Designing a minibinder against the Holliday junction ATP-dependent DNA helicase RuvB

Target sequence: MEQIDALGLDELDRAFLRTLVNVYDGGPAGIEAIAATLGEERDTLEDVVEPYLLQIGFVRRTKRGREVTKQACEHLGLKYPKKMDPALREHKSDAEQPELFEQDNQ

Starting binder sequence: SSAEIIREIEELFAEIERRAPENKKIQEILEMIEEAVNKAVRKGSEKMLEYFRRRLRRILNYVKQ

The predicted pose of the binder on its target:
């Protein structure tokens, strides 16, 4: 374990990432929606969890919220949602922005 | 207790910097954590400080290899 795995993630870090993947299909999700889902304080997520996950490349911010990265899914053994990975997207409608309607509203 | 956790955090920073001074990724992580710790100190949040202490301990274990 020489990189991200050796740095380890706390239970809250993992819950944040799993929530993004399992509840919000990878994101985007607003910080308030994630906090409500976890039953955790927004400030804890914004000040402790999110900055670390952004720094190690497990989460990214977009103007619509937070999204999980492929690196995070690989680390946790979660399947990276097809809508987030252009290499996994099928050709049925490659330009018509299916990901936009998958924006989480909670 | 917050003062004790802060002291431990400072010791962890120093130890990690001594062991991995040229590891760019670790240095970037340390800079982010330092800023976040300062905010947690201003808020008086012992829980946040405990999270950072634990995270720094894991980083130290990584650089000790």
């Amino acid at each position: 374990m020489e990189q991200i795995d050796a740095l380890g993630l706390d239970e809250l870090d993992r819950a944040f990432l799993r929530t993004l993947v399992n509840v919000y299909d990878g994101g985007p999700a607003g910080i308030e929606a994630i906090a409500a889902t976890l039953g955790e304080e927004r400030d804890t997520l914004e000040d402790v969890v999110e900055p670390y996950l952004l720094q190690i490349g497990f989460v990214r911010r977009t103007k619509r919220g937070r999204e999980v990265t492929k690196q995070a899914c690989e680390h946790l053994g979660l399947k990276y949602p097809k809508k987030m990975d252009p290499a996994l997207r099928e050709h049925k409608s490659d330009a018509e922005q299916p990901e936009l309607f998958e924006q989480d509203n909670q | 207790s917050s003062a004790e956790i802060i002291r431990e955090i400072e010791e962890l920073f120093a130890e990690i910097e001594r062991r991995a001074p040229e590891n760019k990724k670790i240095q970037e992580i340390l800079e982010m954590i330092e800023e976040a710790v300062n905010k947690a100190v201003r808020k008086g949040s012992e829980k946040m400080l405990e999270y950072f202490r634990r995270r720094l301990r894991r980083i130290l274990n990584y650089v000790k290899q």

All structures and effects on binding described here are computed predictions, and none has been measured.

1. I33T/M48K is computed to be favorable. Binder position 33 has no lasting contact with the target as either isoleucine or threonine. Met48, on the binder's third helix, lies against the target's Asp43, Asp47 and Val48. Lysine keeps the Val48 contact and forms salt bridges with both aspartates, although binder Arg55 loses its bridge to target Asp13. A positive charge beside acidic residues is the likely source of the gain, but the mutations are not tested separately. Both enter the working design.

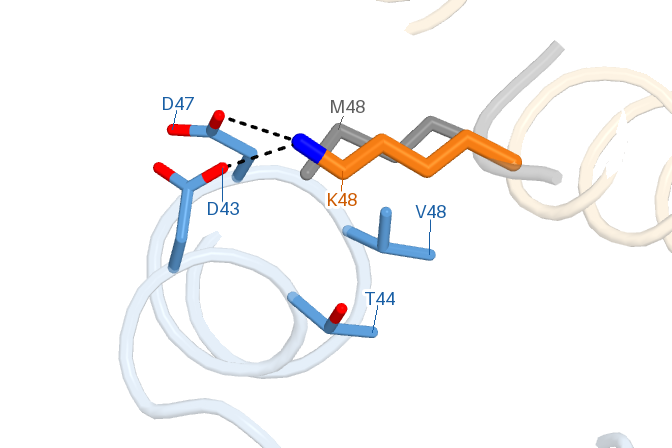
M48K beside target Asp43, Thr44, Asp47 and Val48, with the old side chain in gray, the new one in orange and the target's residues in blue. These views use one predicted model apiece and draw its polar contacts as dashes; the text counts only contacts that most of the models share.

2. With M32F, the modelled interface improves greatly. Position 32, on the binder's second helix, touches the target's Pro51, Tyr52 and Gln55 both before and after. A rigid aromatic ring probably covers this proline and tyrosine surface better than flexible methionine does. Nearby, binder Tyr51 gains a hydrogen bond to the target's Val48 backbone, while binder Arg55 moves its own from there to the Gly8 backbone. Phe32 is kept.

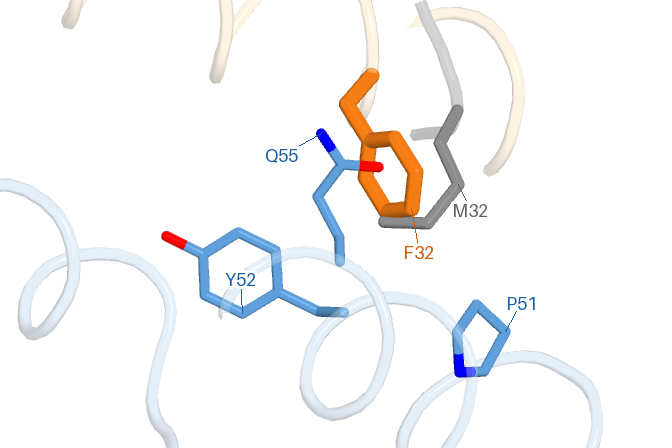
M32F with target Pro51, Tyr52 and Gln55.

3. A36Q/R58I is predicted to bind more tightly. Binder Ala36 has no steady partner, whereas glutamine just reaches the target's Asp47, Val48, Pro51 and Tyr52. On the third helix, Arg58 gives up a salt bridge with target Asp10 and hydrogen bonds to the Leu7 and Leu9 backbone. Isoleucine instead nestles against Gln3, Ile4, Asp5, Gly8 and Asp10 in the target's N-terminal loop. The binder also shifts, bringing its Lys25 and Ile29 onto target Leu7. Close packing may outweigh the lost polar bonds, though neither mutation can be credited alone. Both are carried forward.

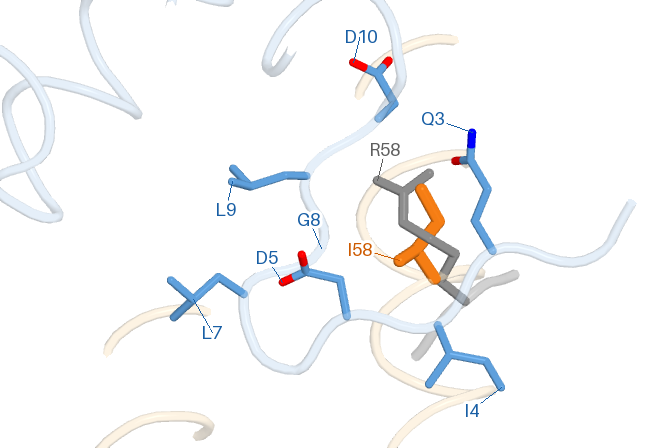
R58I with the target loop, including Gln3, Ile4, Asp5, Gly8 and Asp10.

4. R54Q/Y62E comes out behind in the prediction. Binder Arg54 forms a salt bridge with target Asp10, which glutamine only grazes. Binder Tyr62 rests on the target's Ile4, Asp5 and Ala6; glutamate keeps only Ala6 of these, while hydrogen bonding to the backbone of Leu7 and Gly8. The new bonds apparently fail to repay the lost bridge and ring contacts, and the pair makes the binder more negative beside an acidic loop. The working design is unchanged.

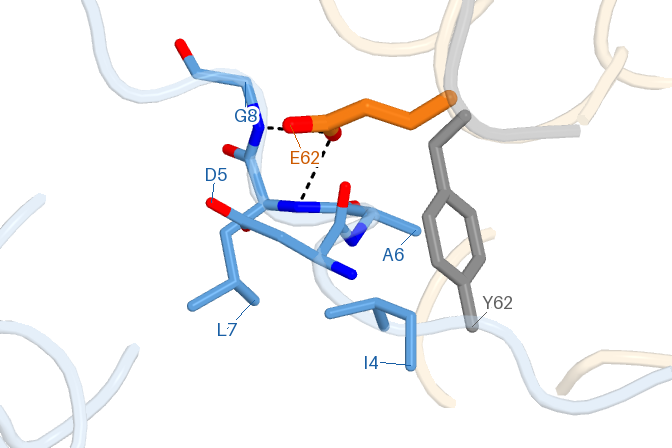
Y62E with target Ile4, Asp5, Ala6, Leu7 and Gly8.

5. R55Y is computed to be strongly unfavorable. Arg55, on the binder's third helix, lies against target Gly8 and Tyr52, spanning the loop and a helix. With tyrosine there, the binder cannot be placed reliably on the target, so no new contacts can be described. A stiff, neutral ring may be a poor substitute for a long, flexible, positive side chain. Arg55 stays.

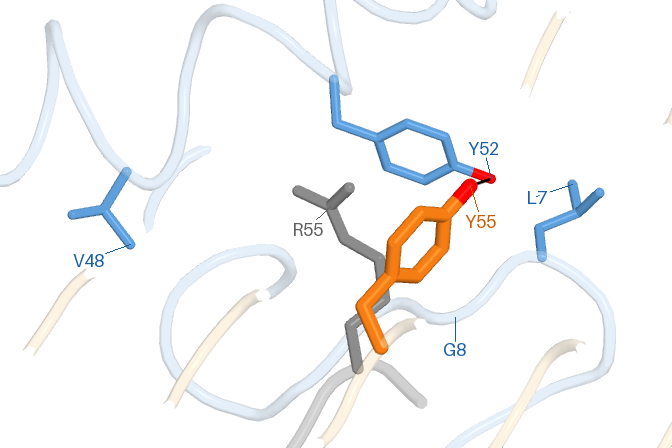
R55Y with target Leu7, Gly8, Val48 and Tyr52.

6. For I29T/F32M/I58K, the modelled interaction gets much weaker. Binder Ile29 touches target Leu7 and Tyr52, and threonine trades these for a hydrogen bond to Gln55. Met32 reaches the same target residues as Phe32 but undoes the favorable change of variant 2. Lys58 makes a salt bridge with target Asp10 and a hydrogen bond to the Leu9 backbone, yet leaves Gln3, Ile4 and Asp5 and approaches the like-charged Arg14. Losing the ring probably accounts for part of the decline. None of these mutations is retained.

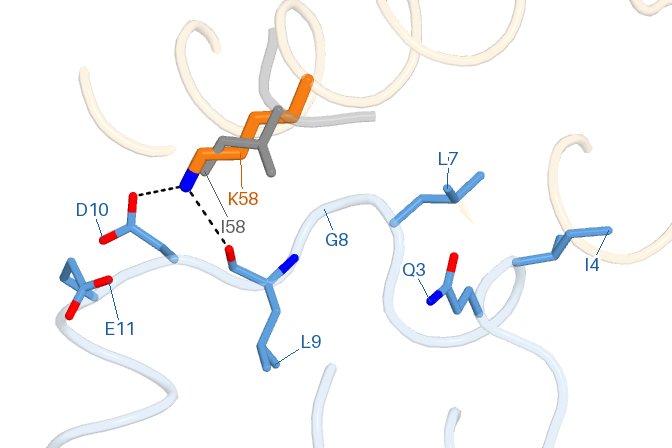
I58K with the target loop, including Gln3, Ile4, Gly8, Leu9 and Asp10.

7. R55A is predicted to bind far more weakly. Alanine removes most of the binder side chain that meets target Gly8 and Tyr52, and the predicted placement again becomes uncertain. Since a small residue fares badly just as a bulky one does, crowding alone is an unlikely explanation. Arginine seems to contribute something of its own, and it remains.

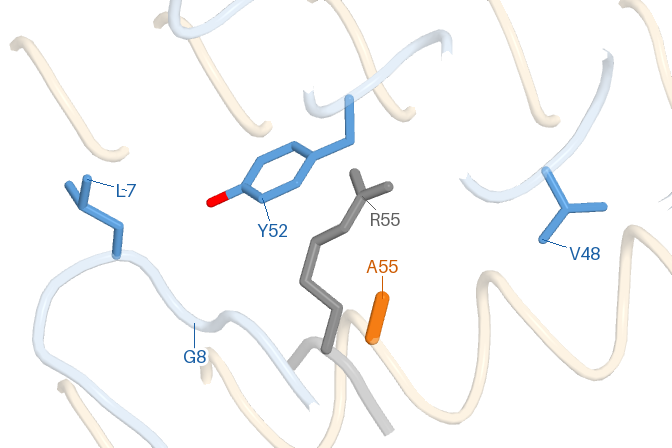
R55A with target Leu7, Gly8, Val48 and Tyr52.

8. With I58K alone, the modelled interface deteriorates. Lysine touches target Gly8 and Leu9 and hydrogen bonds to the Leu9 backbone, but it abandons isoleucine's contacts with Gln3, Ile4, Asp5 and Asp10 and sits near the positive Arg14. Binder Asn61 also lets go of target Gln3 and Ile4. Salt bridges gained elsewhere do not compensate, so Ile58 stays. The decline is smaller than in variant 6, suggesting that the other mutations there add to the cost.

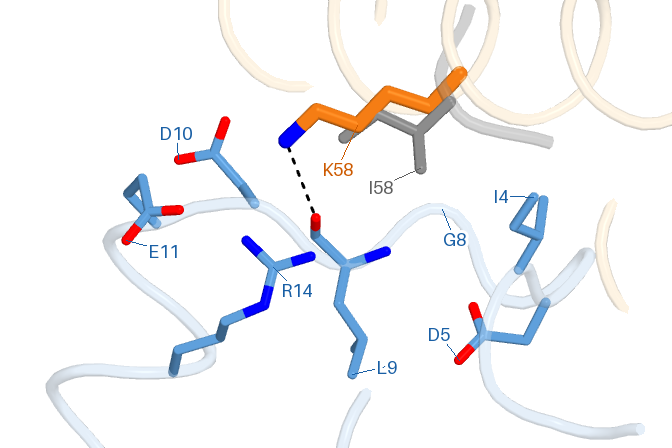
I58K with target residues including Ile4, Asp5, Gly8, Leu9, Asp10 and Arg14.

9. K47N/R55V falls far behind in the prediction. Asparagine removes the charge with which binder Lys47 pairs with target Glu41, and valine puts a short, branched group where Arg55 meets target Gly8 and Tyr52. No dependable binding position emerges. The earlier substitutions suggest that losing Arg55 could be enough, so this variant says little about position 47. Neither mutation is kept.

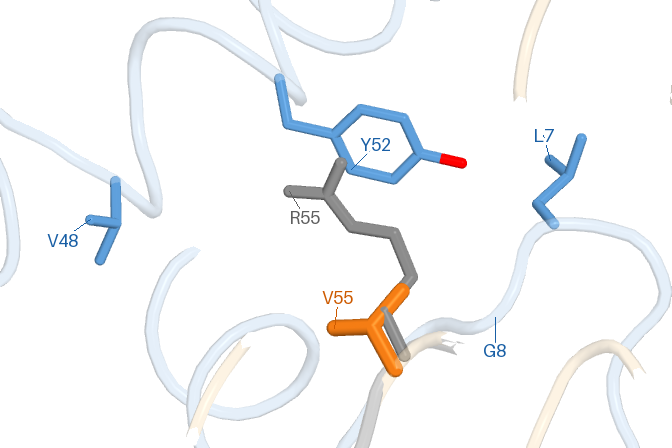
R55V laid onto the working design's pose, with target Leu7, Gly8, Val48 and Tyr52.

10. R55L makes the modelled interaction much weaker. Leucine offers a nonpolar surface for target Gly8 and Tyr52, yet the way the chains meet is again unresolved. Aromatic, small and aliphatic replacements all lack arginine's positive charge and its combination of reach and hydrogen bonding. Any of these may matter on this acidic target, and the working design keeps Arg55.

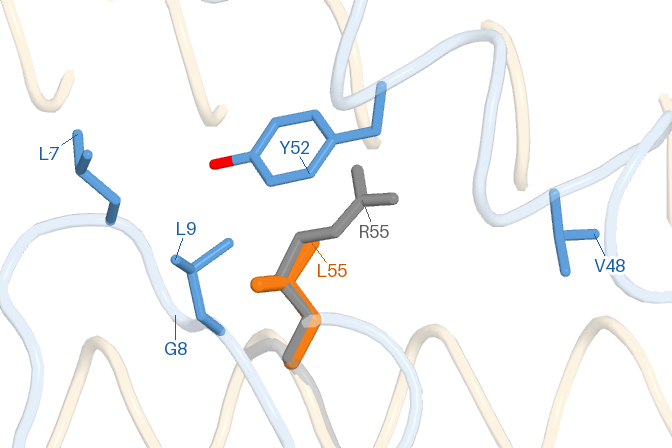
R55L laid onto the working design's pose, with target Leu7, Gly8, Leu9, Val48 and Tyr52.

11. K25V leaves predicted binding about the same. Lys25, on the binder's second helix, leans on target Leu7, while the shorter valine only brushes it. Neither that contact nor the charge appears to contribute much. With no gain, the mutation is not adopted.

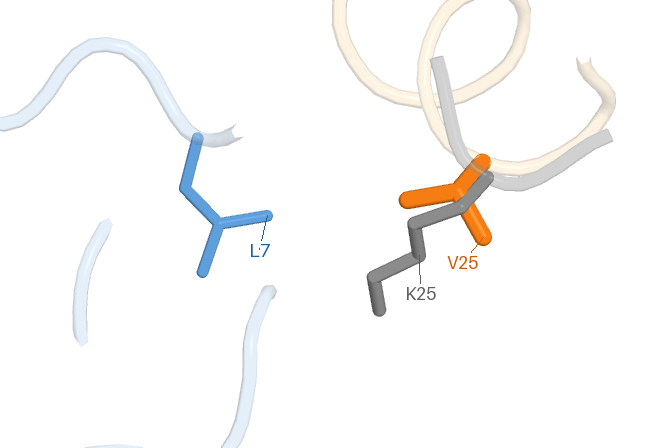
K25V with target Leu7.

12. Y51D/I59V is computed to be very unfavorable. On the third helix, binder Tyr51 touches the target's Asp10, Asp13, Val48 and Val49 and hydrogen bonds to Asp13, while Ile59 covers Leu7 and Gly8. The variant's position on the target is too uncertain for its contacts to be read. An aspartate among the target's aspartates would plausibly be repelled, and valine offers the loop less surface, but these effects cannot be separated. Both mutations are dropped.

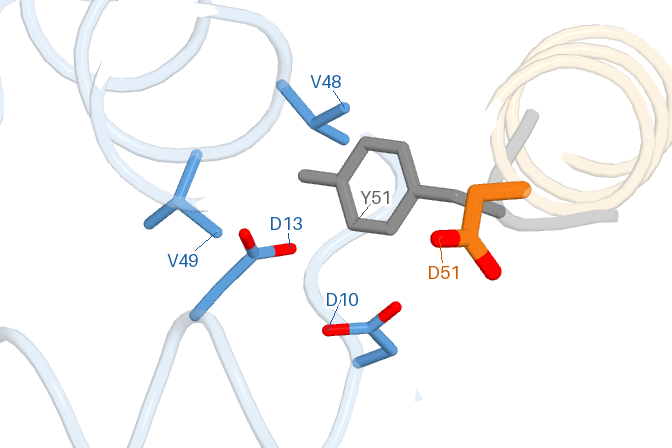
Y51D with target Asp10, Asp13, Val48 and Val49.

13. With I58V/I59V/Y62R, the modelled interface deteriorates sharply. All of these binder positions face the target's N-terminal loop. Val58 retains only Gly8 from isoleucine's broad footprint, and Val59 scarcely reaches Leu7 and Gly8. Arg62 touches Leu7 in place of the Ile4, Asp5 and Ala6 that tyrosine covers. Valine is just one carbon smaller than isoleucine, but together the mutations seem to loosen the hold on the whole loop. The working design stands.

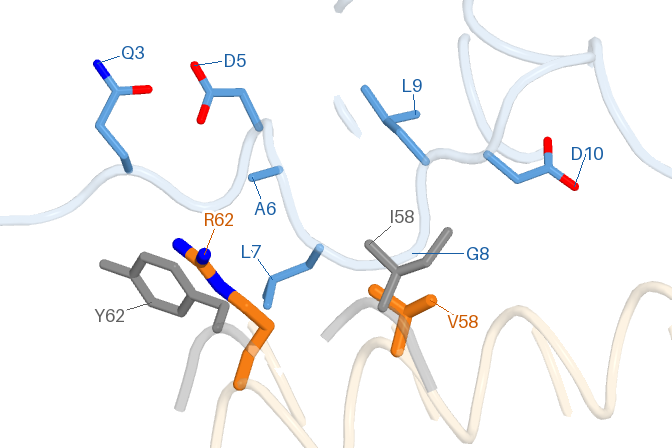
I58V and Y62R with the target loop, including Gln3, Asp5, Ala6, Leu7, Gly8 and Asp10.

14. F32N/I58Y is predicted to bind much more weakly. Binder Asn32 loses the ring's contacts with target Pro51 and Tyr52 and makes only a glancing one with Gln55. Tyr58 touches just Asp10 in the target loop. The binder shifts, and its Lys25 and Ile29 leave target Leu7. Asparagine may be too small and polar for one site and tyrosine too bulky for the other. Neither is carried forward.

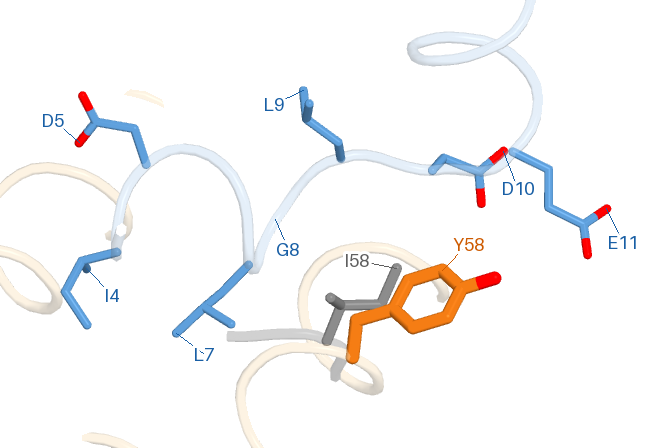
I58Y with the target loop, including Ile4, Asp5, Gly8 and Asp10.

15. I29V/Y51R/F52R comes out far behind in the prediction. Valine shortens the binder side chain that meets target Leu7 and Tyr52, and arginines replace Tyr51 and Phe52, which both contact target Val48. No trustworthy arrangement of the complex results. Surrounding a nonpolar valine with charged groups is a plausible cause, even on an acidic target, though the individual effects are unknown. The variant is set aside.

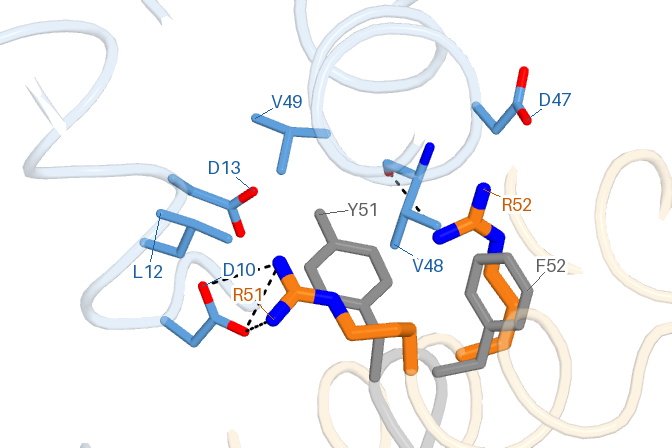
Y51R and F52R with target Asp10, Leu12, Asp13, Asp47, Val48 and Val49.

16. I6V/I29N/Y51L is predicted to bind more tightly. Position 6, on the binder's first helix, has no steady target contact before or after. Asn29 keeps target Tyr52 but loses Leu7. Leu51 keeps Val48 while giving up tyrosine's contacts with Asp10, Asp13 and Val49, including the hydrogen bond. These losses do not explain a gain, but bonds appearing elsewhere may: binder Gln36 reaches the target's Asp47 backbone, Lys43 pairs with Asp47, and Lys47 with Glu40. The same bonds appear in variant 8, however, so they are no guarantee. All three mutations join the working design.

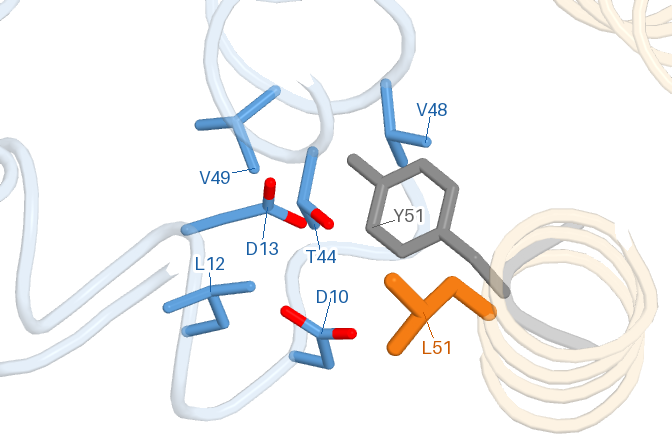
Y51L with target Asp10, Leu12, Asp13, Thr44, Val48 and Val49.

17. For E28D/F32L/R54P, the modelled interaction gets far weaker. Aspartate shortens binder Glu28, which only skims target Gln55. Leucine removes the Phe32 ring from target Pro51, Tyr52 and Gln55, and proline replaces Arg54 beside target Asp10. The binder's placement becomes unreliable. Proline lacks a backbone amide hydrogen and may disrupt the third helix, while losing the ring could also be costly. These mutations are discarded.

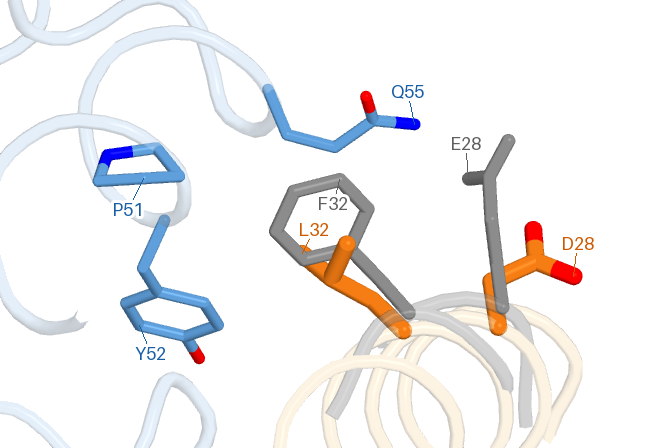
F32L and E28D with target Pro51, Tyr52 and Gln55.

The best design overall is variant 16, which differs from the start by I6V/I29N/M32F/I33T/A36Q/M48K/Y51L/R58I. It is predicted to bind far more tightly than the starting binder, and its interface is modelled with confidence.

Final binder sequence: SSAEIVREIEELFAEIERRAPENKKIQENLEFTEEQVNKAVRKGSEKKLELFRRRLRIILNYVKQ

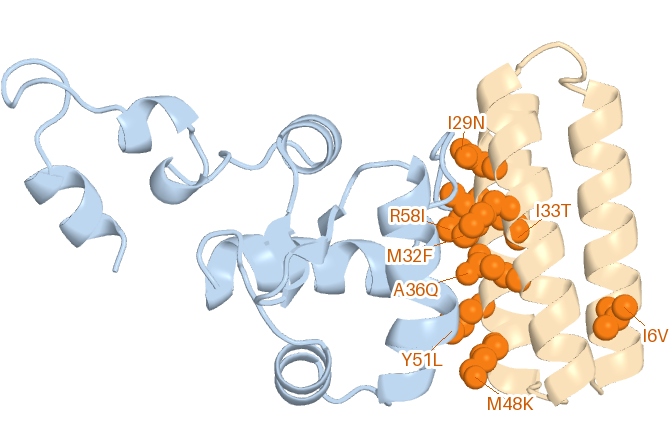
The whole final complex, with the target in pale blue, the binder in pale orange and the side chains that differ from the start as orange spheres.

The predictions favor a binder whose second and third helices span the target's helical surface and N-terminal loop. The clearest preferences are an aromatic ring at binder position 32, against target Pro51, Tyr52 and Gln55, and arginine at 55, which meets target Gly8 and Tyr52 and hydrogen bonds to the Val48 backbone. Along the loop, they favor binder Ile58, Ile59 and Tyr62 together, with isoleucine directly preferred to lysine at 58. Around target Val48, they favor nonpolar side chains such as binder Leu51 and Phe52, with Gln36 bonding to the nearby target backbone.

Positive charge appears most useful where it has an acidic partner: binder Lys48 with target Asp43 and Asp47, Lys43 with Asp47, and Lys47 with Glu40 and Glu41. Binder positions 25 and 29 seem more tolerant. The predictions argue most directly against replacing Arg55 or placing lysine at 58, near target Arg14. On the less certain evidence of combined mutations, they also favor avoiding charges at 51, 52 and 62, smaller side chains at 32, 58 and 59, tyrosine at 58, and proline within the third helix.